User: A phenylalanine on a strand, next to a largely hydrophobic helical surface, marks this site on a Nocardia lycopene cyclase family protein. How does the minibinder meet it?

Target: MGVSAGREVDVCVVGLGPTGRALAHRAVRAGLSVTAVDPRPERLWPPTFSCWVDELPEWLPSTAIATTIPAPTVWTETEHRIDRPYCVLSKPGLHAALALDDATVVPGRATRVDAHEVELADGTVHPAAAGFAHPGVAGQHHTDVLRTGQCRAD

Starting minibinder: QNLLPAVLKGATAKVDDKKKDKDGKDTDKLTLNFKFEDEDGNTVNVTITFERDDGGKISVLIKLTPDSNDDFSAFLWLVAAVLLEFLLSF

Backbone model:
């Protein structure tokens, strides 16, 4: 039997990979009330991330960047210089830049996600006006088991 | 910031028509599906589901489903930023 964990928040974010954590961080900064759900909310992400500098949002502090390559070189049959800065992100710097100090962070596994609430494996129910979920590789969800590191049977 | 460098490759909208099921229940749901692709060929599907409950309250669920296992890219962050702007206007 689901037990409500409190008053409805504006947004419940399910999954705190970099995308979910970024959305939760920005939603809090925009004045929304946020509940964020992840089994291990404080873990550093294993992969190393890199991208073009111009693809980063303006609000991301430079402490999230580990190194920048101003004009990277690509080799095919010949050397090509790309006049476009590329960067490697710092995993600890990025994680800290996406701080969730003003969100309600709930360690747990979501077992049901719908438009108005999220139920966790411990049976608690977290109501929200909006939900955001990044379930990774989803098959069809019809019969429906969420399948990722957060996957659960219904 | 106005550039999502990704190109919108497809958008569909479905209203779950009020079809009386065997119990006579009405379903009030709108589902939007968007497919975005960046210049590197990475794609993500965004599903936005609006539901109206019995009291007339509207709730929204946004699901972000990349086609690849690459879970970290500036592309996904730009998509998330657009989705946040949407949530703020809602």
């Amino acid at each position: 039997m689901g037990v409500s964990a409190g008053r409805e928040v504006d947004v419940c974010v399910v999954g705190l990979g970099p995308t979910g954590r970024a959305l939760a961080h920005r939603a809090v900064r925009a004045g929304l009330s946020v509940t964020a759900v992840d089994p291990r909310p404080e873990r550093l992400w294993p992969p190393t991330f890199s991208c073009w500098v111009d693809e980063l949002p303006e609000w991301l502090p430079s402490t999230a960047i580990a190194t920048t390559i101003p004009a990277p070189t690509v080799w095919t049959e010949t050397e090509h210089r790309i006049d476009r800065p590329y960067c490697v992100l710092s995993k600890p710097g990025l994680h800290a830049a996406l701080a969730l100090d003003d969100a309600t962070v709930v360690p747990g596994r979501a077992t049901r996600v719908d438009a108005h609430e999220v139920e966790l494996a411990d049976g608690t129910v977290h109501p929200a006006a909006a939900g955001f979920a990044h379930p990774g590789v989803a098959g069809q969800h019809h019969t429906d088991v969420l399948r990722t590191g957060q996957c659960r049977a219904d | 910031q106005n550039l999502l460098p990704a190109v919108l490759k497809g958008a569909t909208a479905k209203v779950d028509d009020k079809k009386k099921d065997k119990d006579g229940k009405d379903t009030d749901k709108l589902t939007l599906n968007f497919k975005f692709e960046d210049e590197d060929g990475n794609t993500v599907n965004v599903t936005i589901t609006f539901e109206r409950d019995d009291g007339g309250k509207i709730s929204v669920l946004i699901k972000l489903t990349p086609d690849s296992n690459d879970d970290f890219s500036a592309f996904l962050w730009l998509v998330a930023a657009v989705l946040l702007e949407f949530l703020l206007s809602f």

Model: Every structure and effect described here comes from computational prediction, not measurement. The binder's fourth strand pairs with the target strand carrying that phenylalanine, Phe132, through backbone hydrogen bonds from binder Val60 and Ile62 and Leu64. The binder's second helix lays Trp77, Leu84, Leu87 and Leu88 on the neighbouring surface. Each trial mutates the parent, meaning the best binder so far.

User: What happens with lysine 63 to histidine and leucine 64 to arginine?

Model: The pair is predicted to be strongly deleterious. In the parent's pairing strand, Lys63 only grazes target Ala133, while Leu64 rests against target Phe132. The variant has no reliable placement. A charge beside that ring may be unfavourable, but neither mutation is isolated.

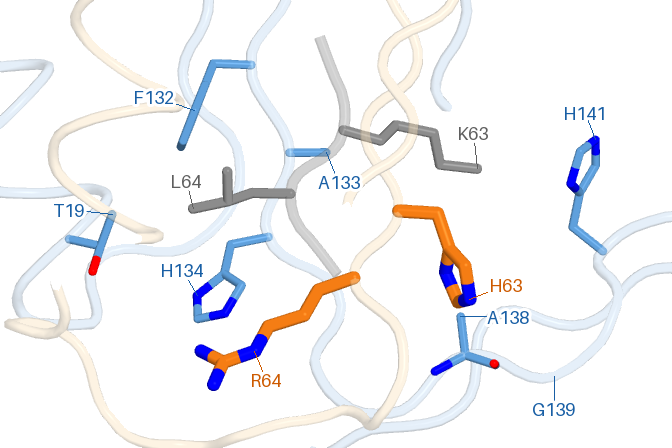
Lysine 63 to histidine and leucine 64 to arginine, overlaid on the parent's pose near target Phe132 and Ala133, with old side chains gray, new ones orange and target residues blue. Here and below, any dashes link polar atoms that lie close in one sampled model; the text counts only contacts that most of the models share.

User: And serine 73 to methionine?

Model: The modelled interface deteriorates sharply. Ser73, in a binder loop, has no consistent contact with the target, and the variant cannot be placed with confidence, so contacts do not explain the loss.

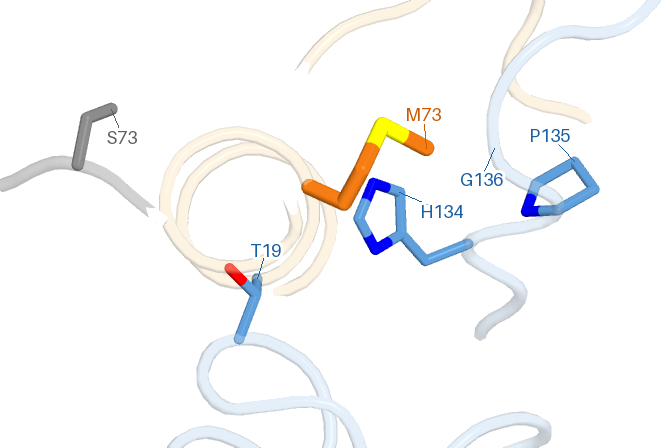
Serine 73 to methionine, overlaid on the parent's pose near target Thr19, His134 and Pro135.

User: What about leucine 84 to isoleucine?

Model: It is predicted to impair binding severely. Leu84 reaches from the binder helix to target Arg26 and Ala27; with isoleucine, the docking becomes uncertain. Isoleucine branches closer to the backbone, which may suit both the helix and this surface less well.

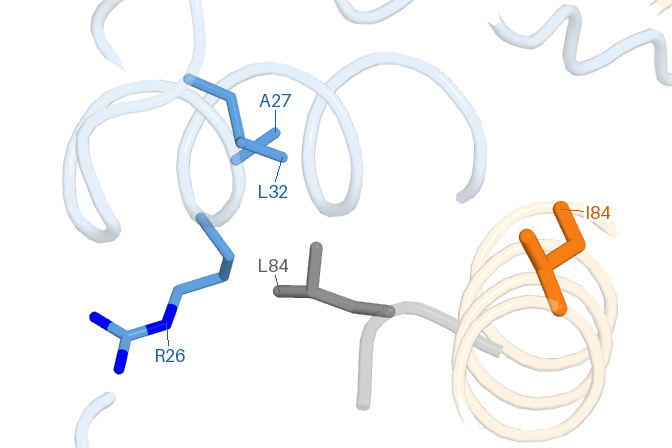
Leucine 84 to isoleucine, overlaid on the parent's pose beside target Arg26, Ala27 and Leu32.

User: How do leucine 61 to isoleucine and leucine 64 to threonine fare?

Model: This variant is predicted to bind far worse. Binder Leu61 normally covers target Val113, Asp114, Ala115 and Gly131, and binder Leu64 meets target Phe132. Both replacements generally suit strands, yet no dependable complex emerges.

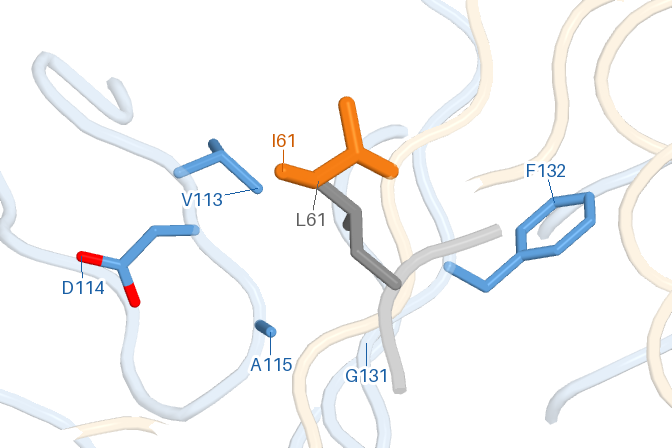
Leucine 61 to isoleucine in the double mutant, overlaid on the parent's pose near target Val113, Asp114 and Ala115.

User: And leucine 61 to isoleucine alone?

Model: That is also predicted to be very harmful. It is enough to leave the placement uncertain, suggesting that the patch around target Val113 needs leucine's shape as well as its hydrophobicity. The effect of threonine at binder position 64 remains unknown.

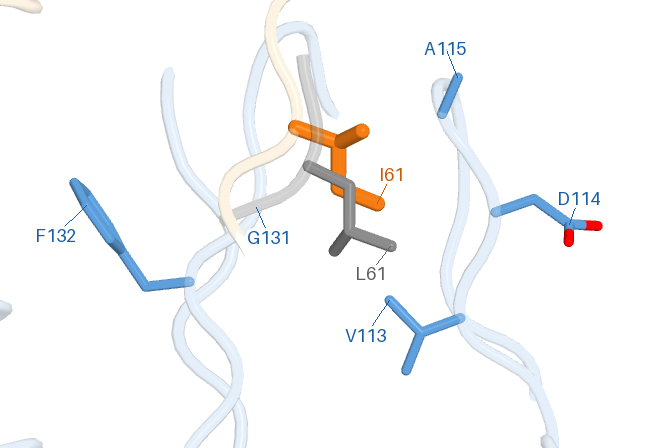
Leucine 61 to isoleucine beside target Val113, Asp114, Ala115 and Gly131.

User: What comes of tryptophan 77 to isoleucine with leucine 88 to phenylalanine?

Model: Together they are predicted to be highly deleterious. The parent's Trp77 spans target Pro18, Thr19, Pro57, Leu94 and Leu98, while its Leu88 meets target Ala30 and Leu32. The variant finds no convincing position. Isoleucine probably cannot fill the space of an indole ring, though the bulkier phenylalanine could also contribute.

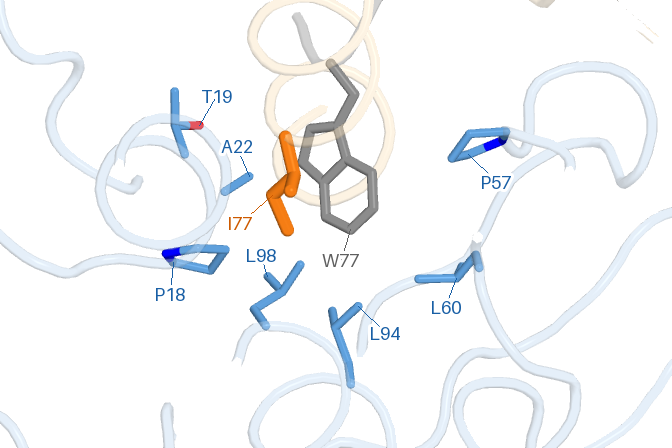
Tryptophan 77 to isoleucine among target Pro18, Thr19, Pro57, Leu94 and Leu98.

User: What about alanine 74 to proline?

Model: The modelled interface improves, and this variant becomes the parent. Alanine touches target Glu55; proline keeps that contact and adds target Cys51. Elsewhere, binder Thr65 gains target Pro135 and binder Leu84 gains target Phe132, while binder Val60 loses its packing against target Ala130. Proline often suits the start of a helix, where this one sits, so it may steady the backbone while adding contact surface.

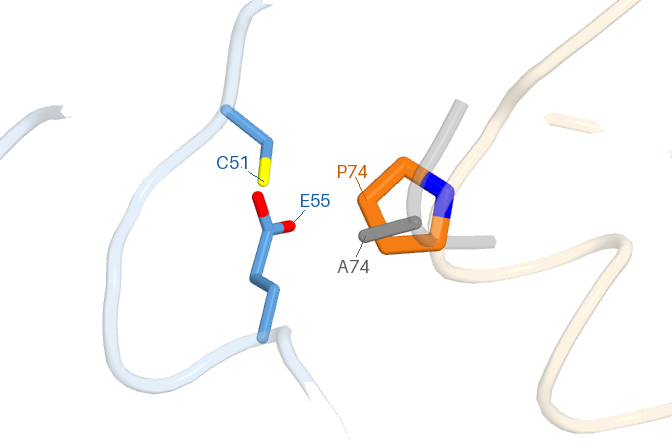
Alanine 74 to proline beside target Cys51 and Glu55.

User: How does valine 60 to asparagine fare?

Model: It is predicted to impair binding greatly. Binder Val60 makes backbone hydrogen bonds to target Ala129 and Gly131, and the variant has no trustworthy pose. Asparagine has the same backbone groups, but its polarity and weaker preference for strands may undermine the pairing.

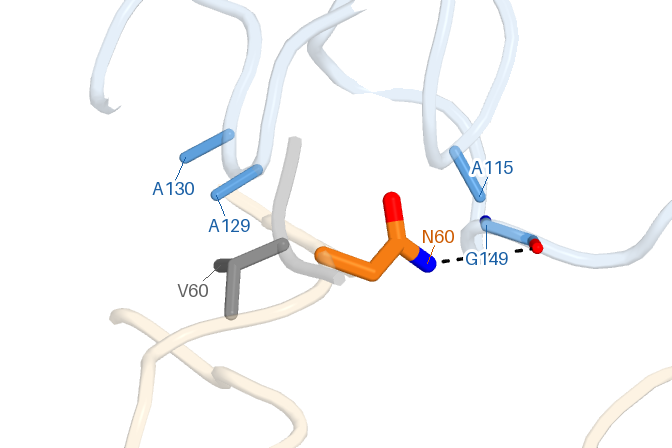
Valine 60 to asparagine near target Ala129 and Ala130.

User: And leucine 76 to tyrosine?

Model: The variant is predicted to bind worse. Leu76 on the binder helix lies against target Thr19, which tyrosine only brushes. Despite some gains along the pairing strand, binder Trp77 loses its hydrogen bond to target Thr19, and binder Ala80 and Leu84 lose target Leu23 and Phe132, respectively. The larger ring may disturb how the helix sits.

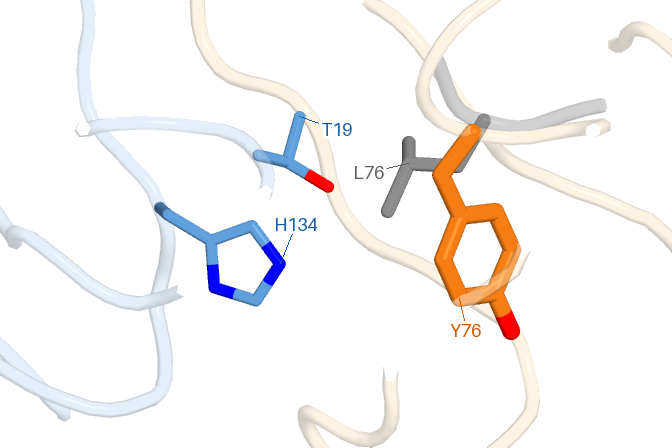
Leucine 76 to tyrosine near target Thr19 and His134.

User: What happens with leucine 64 to glutamine and alanine 80 to isoleucine?

Model: The modelled interface deteriorates badly. In the parent, Leu64 makes a backbone hydrogen bond to target Ala133, and Ala80 sits against target Leu23. The variant cannot be reliably positioned. Crowding beneath the helix and added polarity on the strand are both plausible causes.

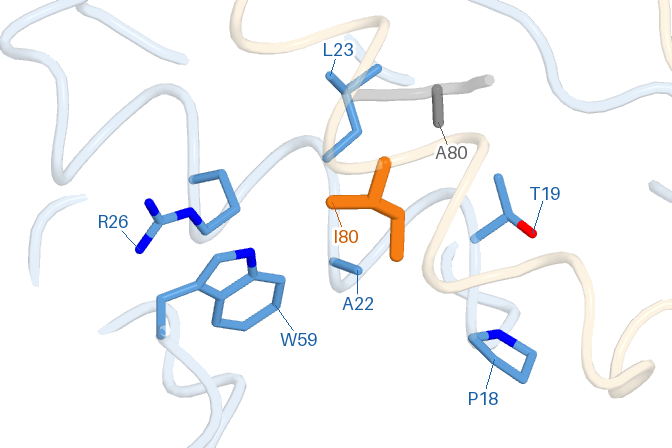
Alanine 80 to isoleucine near target Thr19, Ala22 and Leu23.

User: What about isoleucine 58 to tryptophan with proline 74 to asparagine?

Model: The combination is predicted to be very harmful. Binder Ile58 skims target Ala129, whereas tryptophan finds no lasting contact. Asparagine hydrogen-bonds to target Glu55 but gives up target Cys51. The binder shifts, and its Trp77 loses both packing against target Pro18 and the bond to target Thr19. A new hydrogen bond need not mean a better interface.

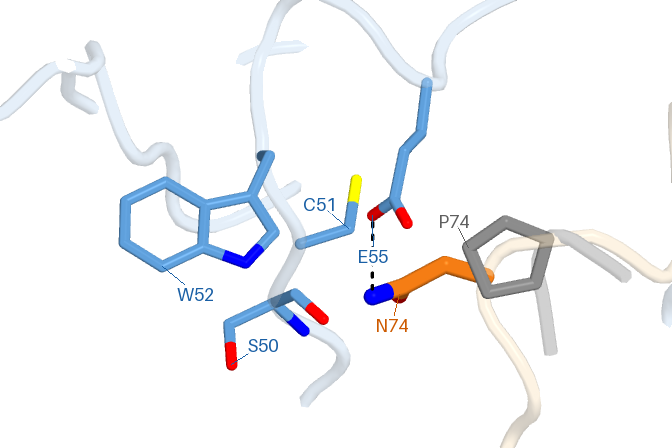
Proline 74 to asparagine beside target Cys51 and Glu55.

User: And leucine 84 to histidine with leucine 87 to methionine?

Model: These are predicted to be strongly deleterious. Both leucines of the parent helix touch target Phe132, with the first also meeting target Arg26 and Ala27 and the second target Ala130. No clear binding arrangement survives. Polar histidine or flexible methionine may fit this patch poorly; the trial cannot separate them.

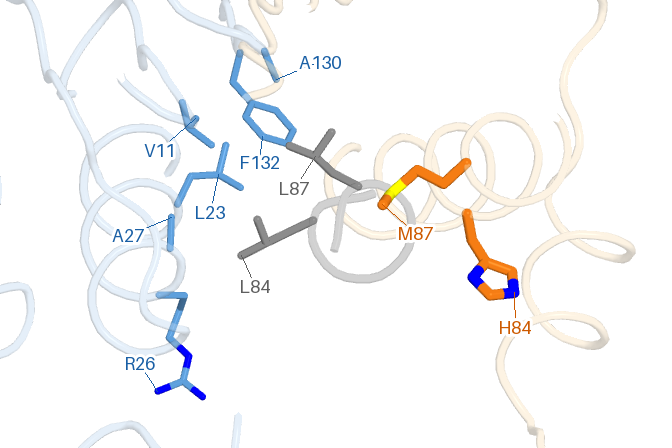
Leucine 84 to histidine and leucine 87 to methionine, overlaid on the parent's pose near target Arg26, Ala27, Ala130 and Phe132.

User: What comes of lysine 63 to isoleucine and alanine 81 to methionine?

Model: The pair is predicted to be beneficial, and both mutations pass into the new parent. Binder position 63 only grazes target Ala133 either way. On the binder helix, Ala81 has no steady partner, but methionine reaches target Ala22, Leu23, Arg26 and Trp59. Filling that mostly nonpolar space is a likely explanation, although isoleucine could also help by favouring the strand.

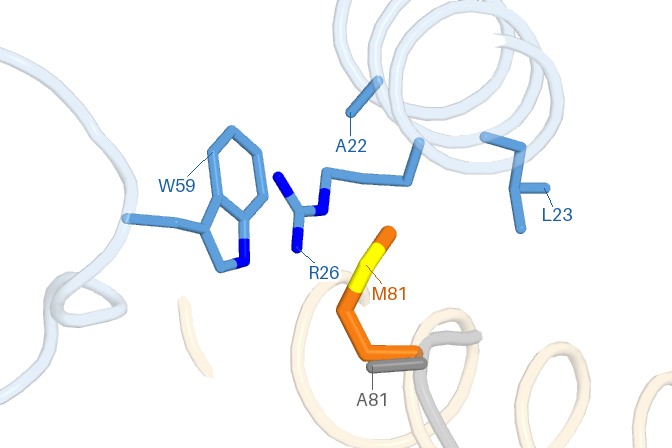
Alanine 81 to methionine among target Ala22, Leu23, Arg26 and Trp59.

User: How do glutamate 51 to glutamine and aspartate 70 to glutamate fare?

Model: They are predicted to be neutral, so the parent stays. Glu51, on the binder's third strand, rests on target Ala115, while glutamine only brushes target Ala115 and His116. In the binder loop, Asp70 has no regular contact; glutamate skims target His134 and Val137, and binder Asp71 gains a hydrogen bond to the latter's backbone. These small changes may cancel or simply matter little.

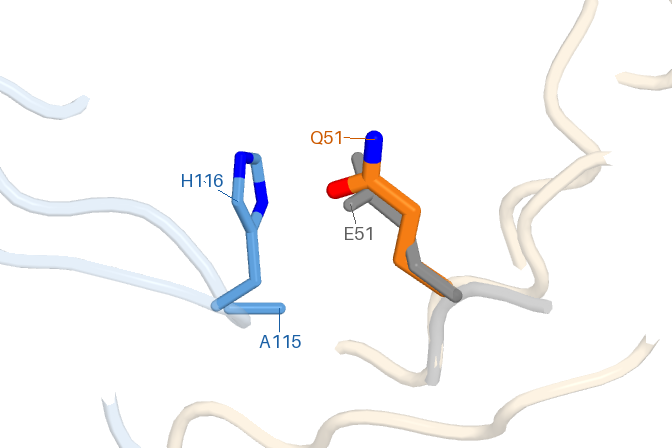
Glutamate 51 to glutamine beside target Ala115 and His116.

User: What about phenylalanine 72 to tryptophan with methionine 81 to valine?

Model: This variant is predicted to bind much worse. Either ring in the binder loop contacts target Pro18, Phe49, Cys51 and Leu89. Valine, however, keeps only a faint touch on target Trp59 in place of methionine's broad packing. That fits a need for reach at position 81, without excluding a cost from tryptophan.

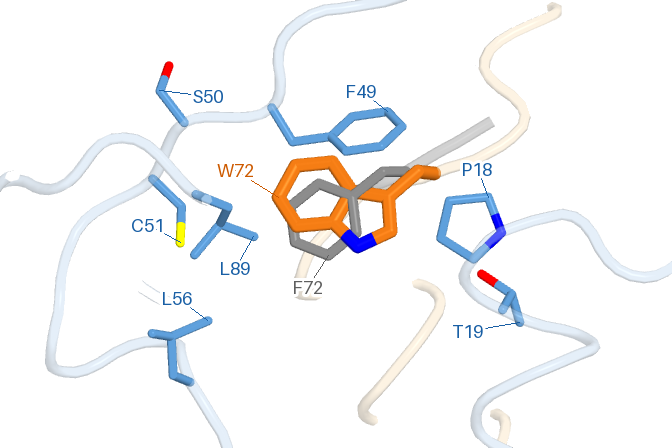
Phenylalanine 72 to tryptophan among target Pro18, Phe49, Cys51 and Leu89.

User: And isoleucine 62 to asparagine with isoleucine 63 to valine?

Model: The modelled interface deteriorates greatly. Binder Ile62 makes backbone hydrogen bonds to target Gly131 and Ala133 and lies against target Phe132; asparagine holds none of these. The binder moves, its Val63 meets target Leu146, and its Val60 loses the bond to target Ala129. Disrupted strand pairing probably underlies the loss, though neither mutation is tested alone.

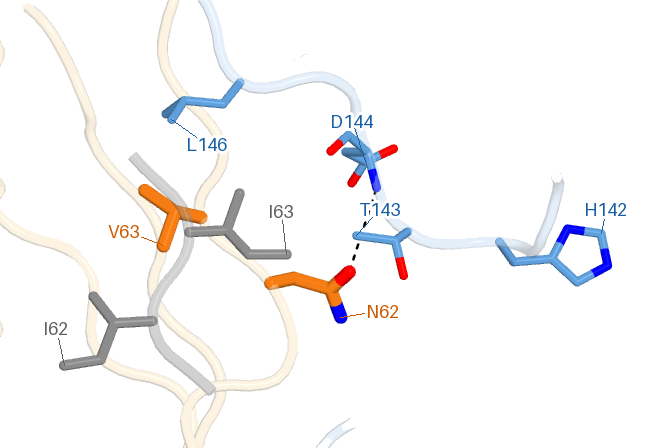
Isoleucine 62 to asparagine and isoleucine 63 to valine, with the parent overlaid on the new pose near target His142, Thr143, Asp144 and Leu146.

User: What happens with glutamate 51 to leucine and leucine 76 to asparagine?

Model: They are predicted to be harmful. Leucine at binder position 51 keeps the contact with target Ala115. Binder Leu76 lies against target Thr19 and His134, whereas asparagine scarcely reaches the threonine. Binder Trp77 trades its hydrogen bond to target Thr19 for one to the backbone of target Pro18, and binder Leu84 loses target Phe132. Tyrosine at 76 brings similar losses, suggesting that leucine helps seat the helix.

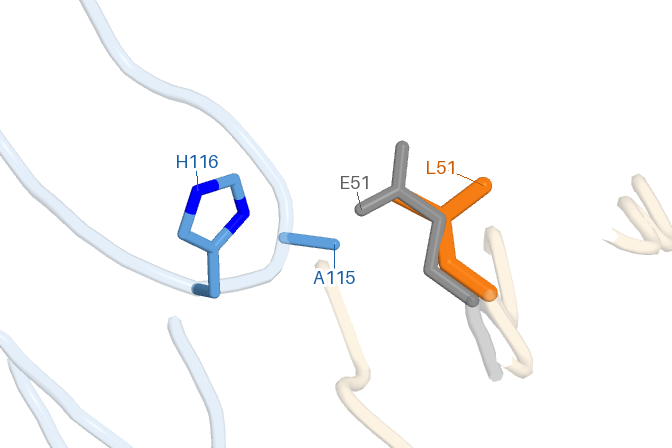
Glutamate 51 to leucine beside target Ala115 and His116.

User: Which design comes out best overall?

Model: The one carrying alanine 74 to proline, lysine 63 to isoleucine and alanine 81 to methionine. It is predicted to bind far better than the starting binder, with a confidently modelled interface.

Final sequence: QNLLPAVLKGATAKVDDKKKDKDGKDTDKLTLNFKFEDEDGNTVNVTITFERDDGGKISVLIILTPDSNDDFSPFLWLVAMVLLEFLLSF

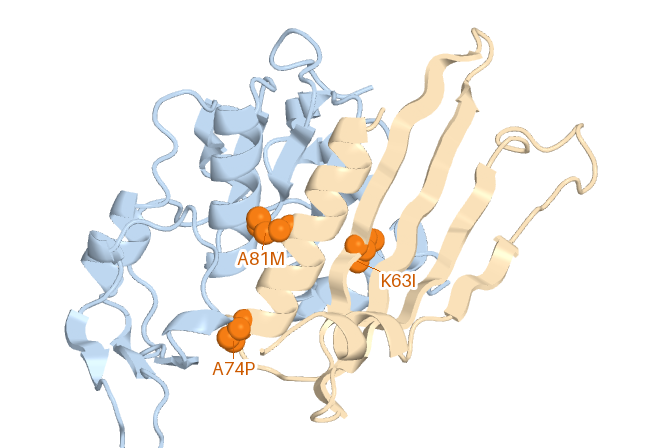
The final complex, with the target pale blue, the binder pale orange and the side chains of binder Ile63, Pro74 and Met81 as orange spheres.

User: What does this target want from a binder?

Model: The predictions favor a hydrophobic strand, with Val60, Leu61, Ile62 and Leu64, paired along target Ala129 to Ala133. Nearby, binder Lys57 forms a salt bridge with target Glu8, though no trial tests it.

Alongside the strand, they favor a closely fitted loop and helix on the binder: aromatic Phe72, proline at the helix start, a broad ring at 77, a small residue at 80, a long nonpolar one at 81, and leucines at 76, 84, 87 and 88. Several of these preferences rest on paired mutations and remain tentative.

They disfavor polar replacements at binder positions 60, 62 and 64, methionine at 73, and tyrosine or asparagine at 76. Shape appears to matter alongside hydrophobicity, since even isoleucine for leucine at 61 or 84 is predicted to impair binding severely.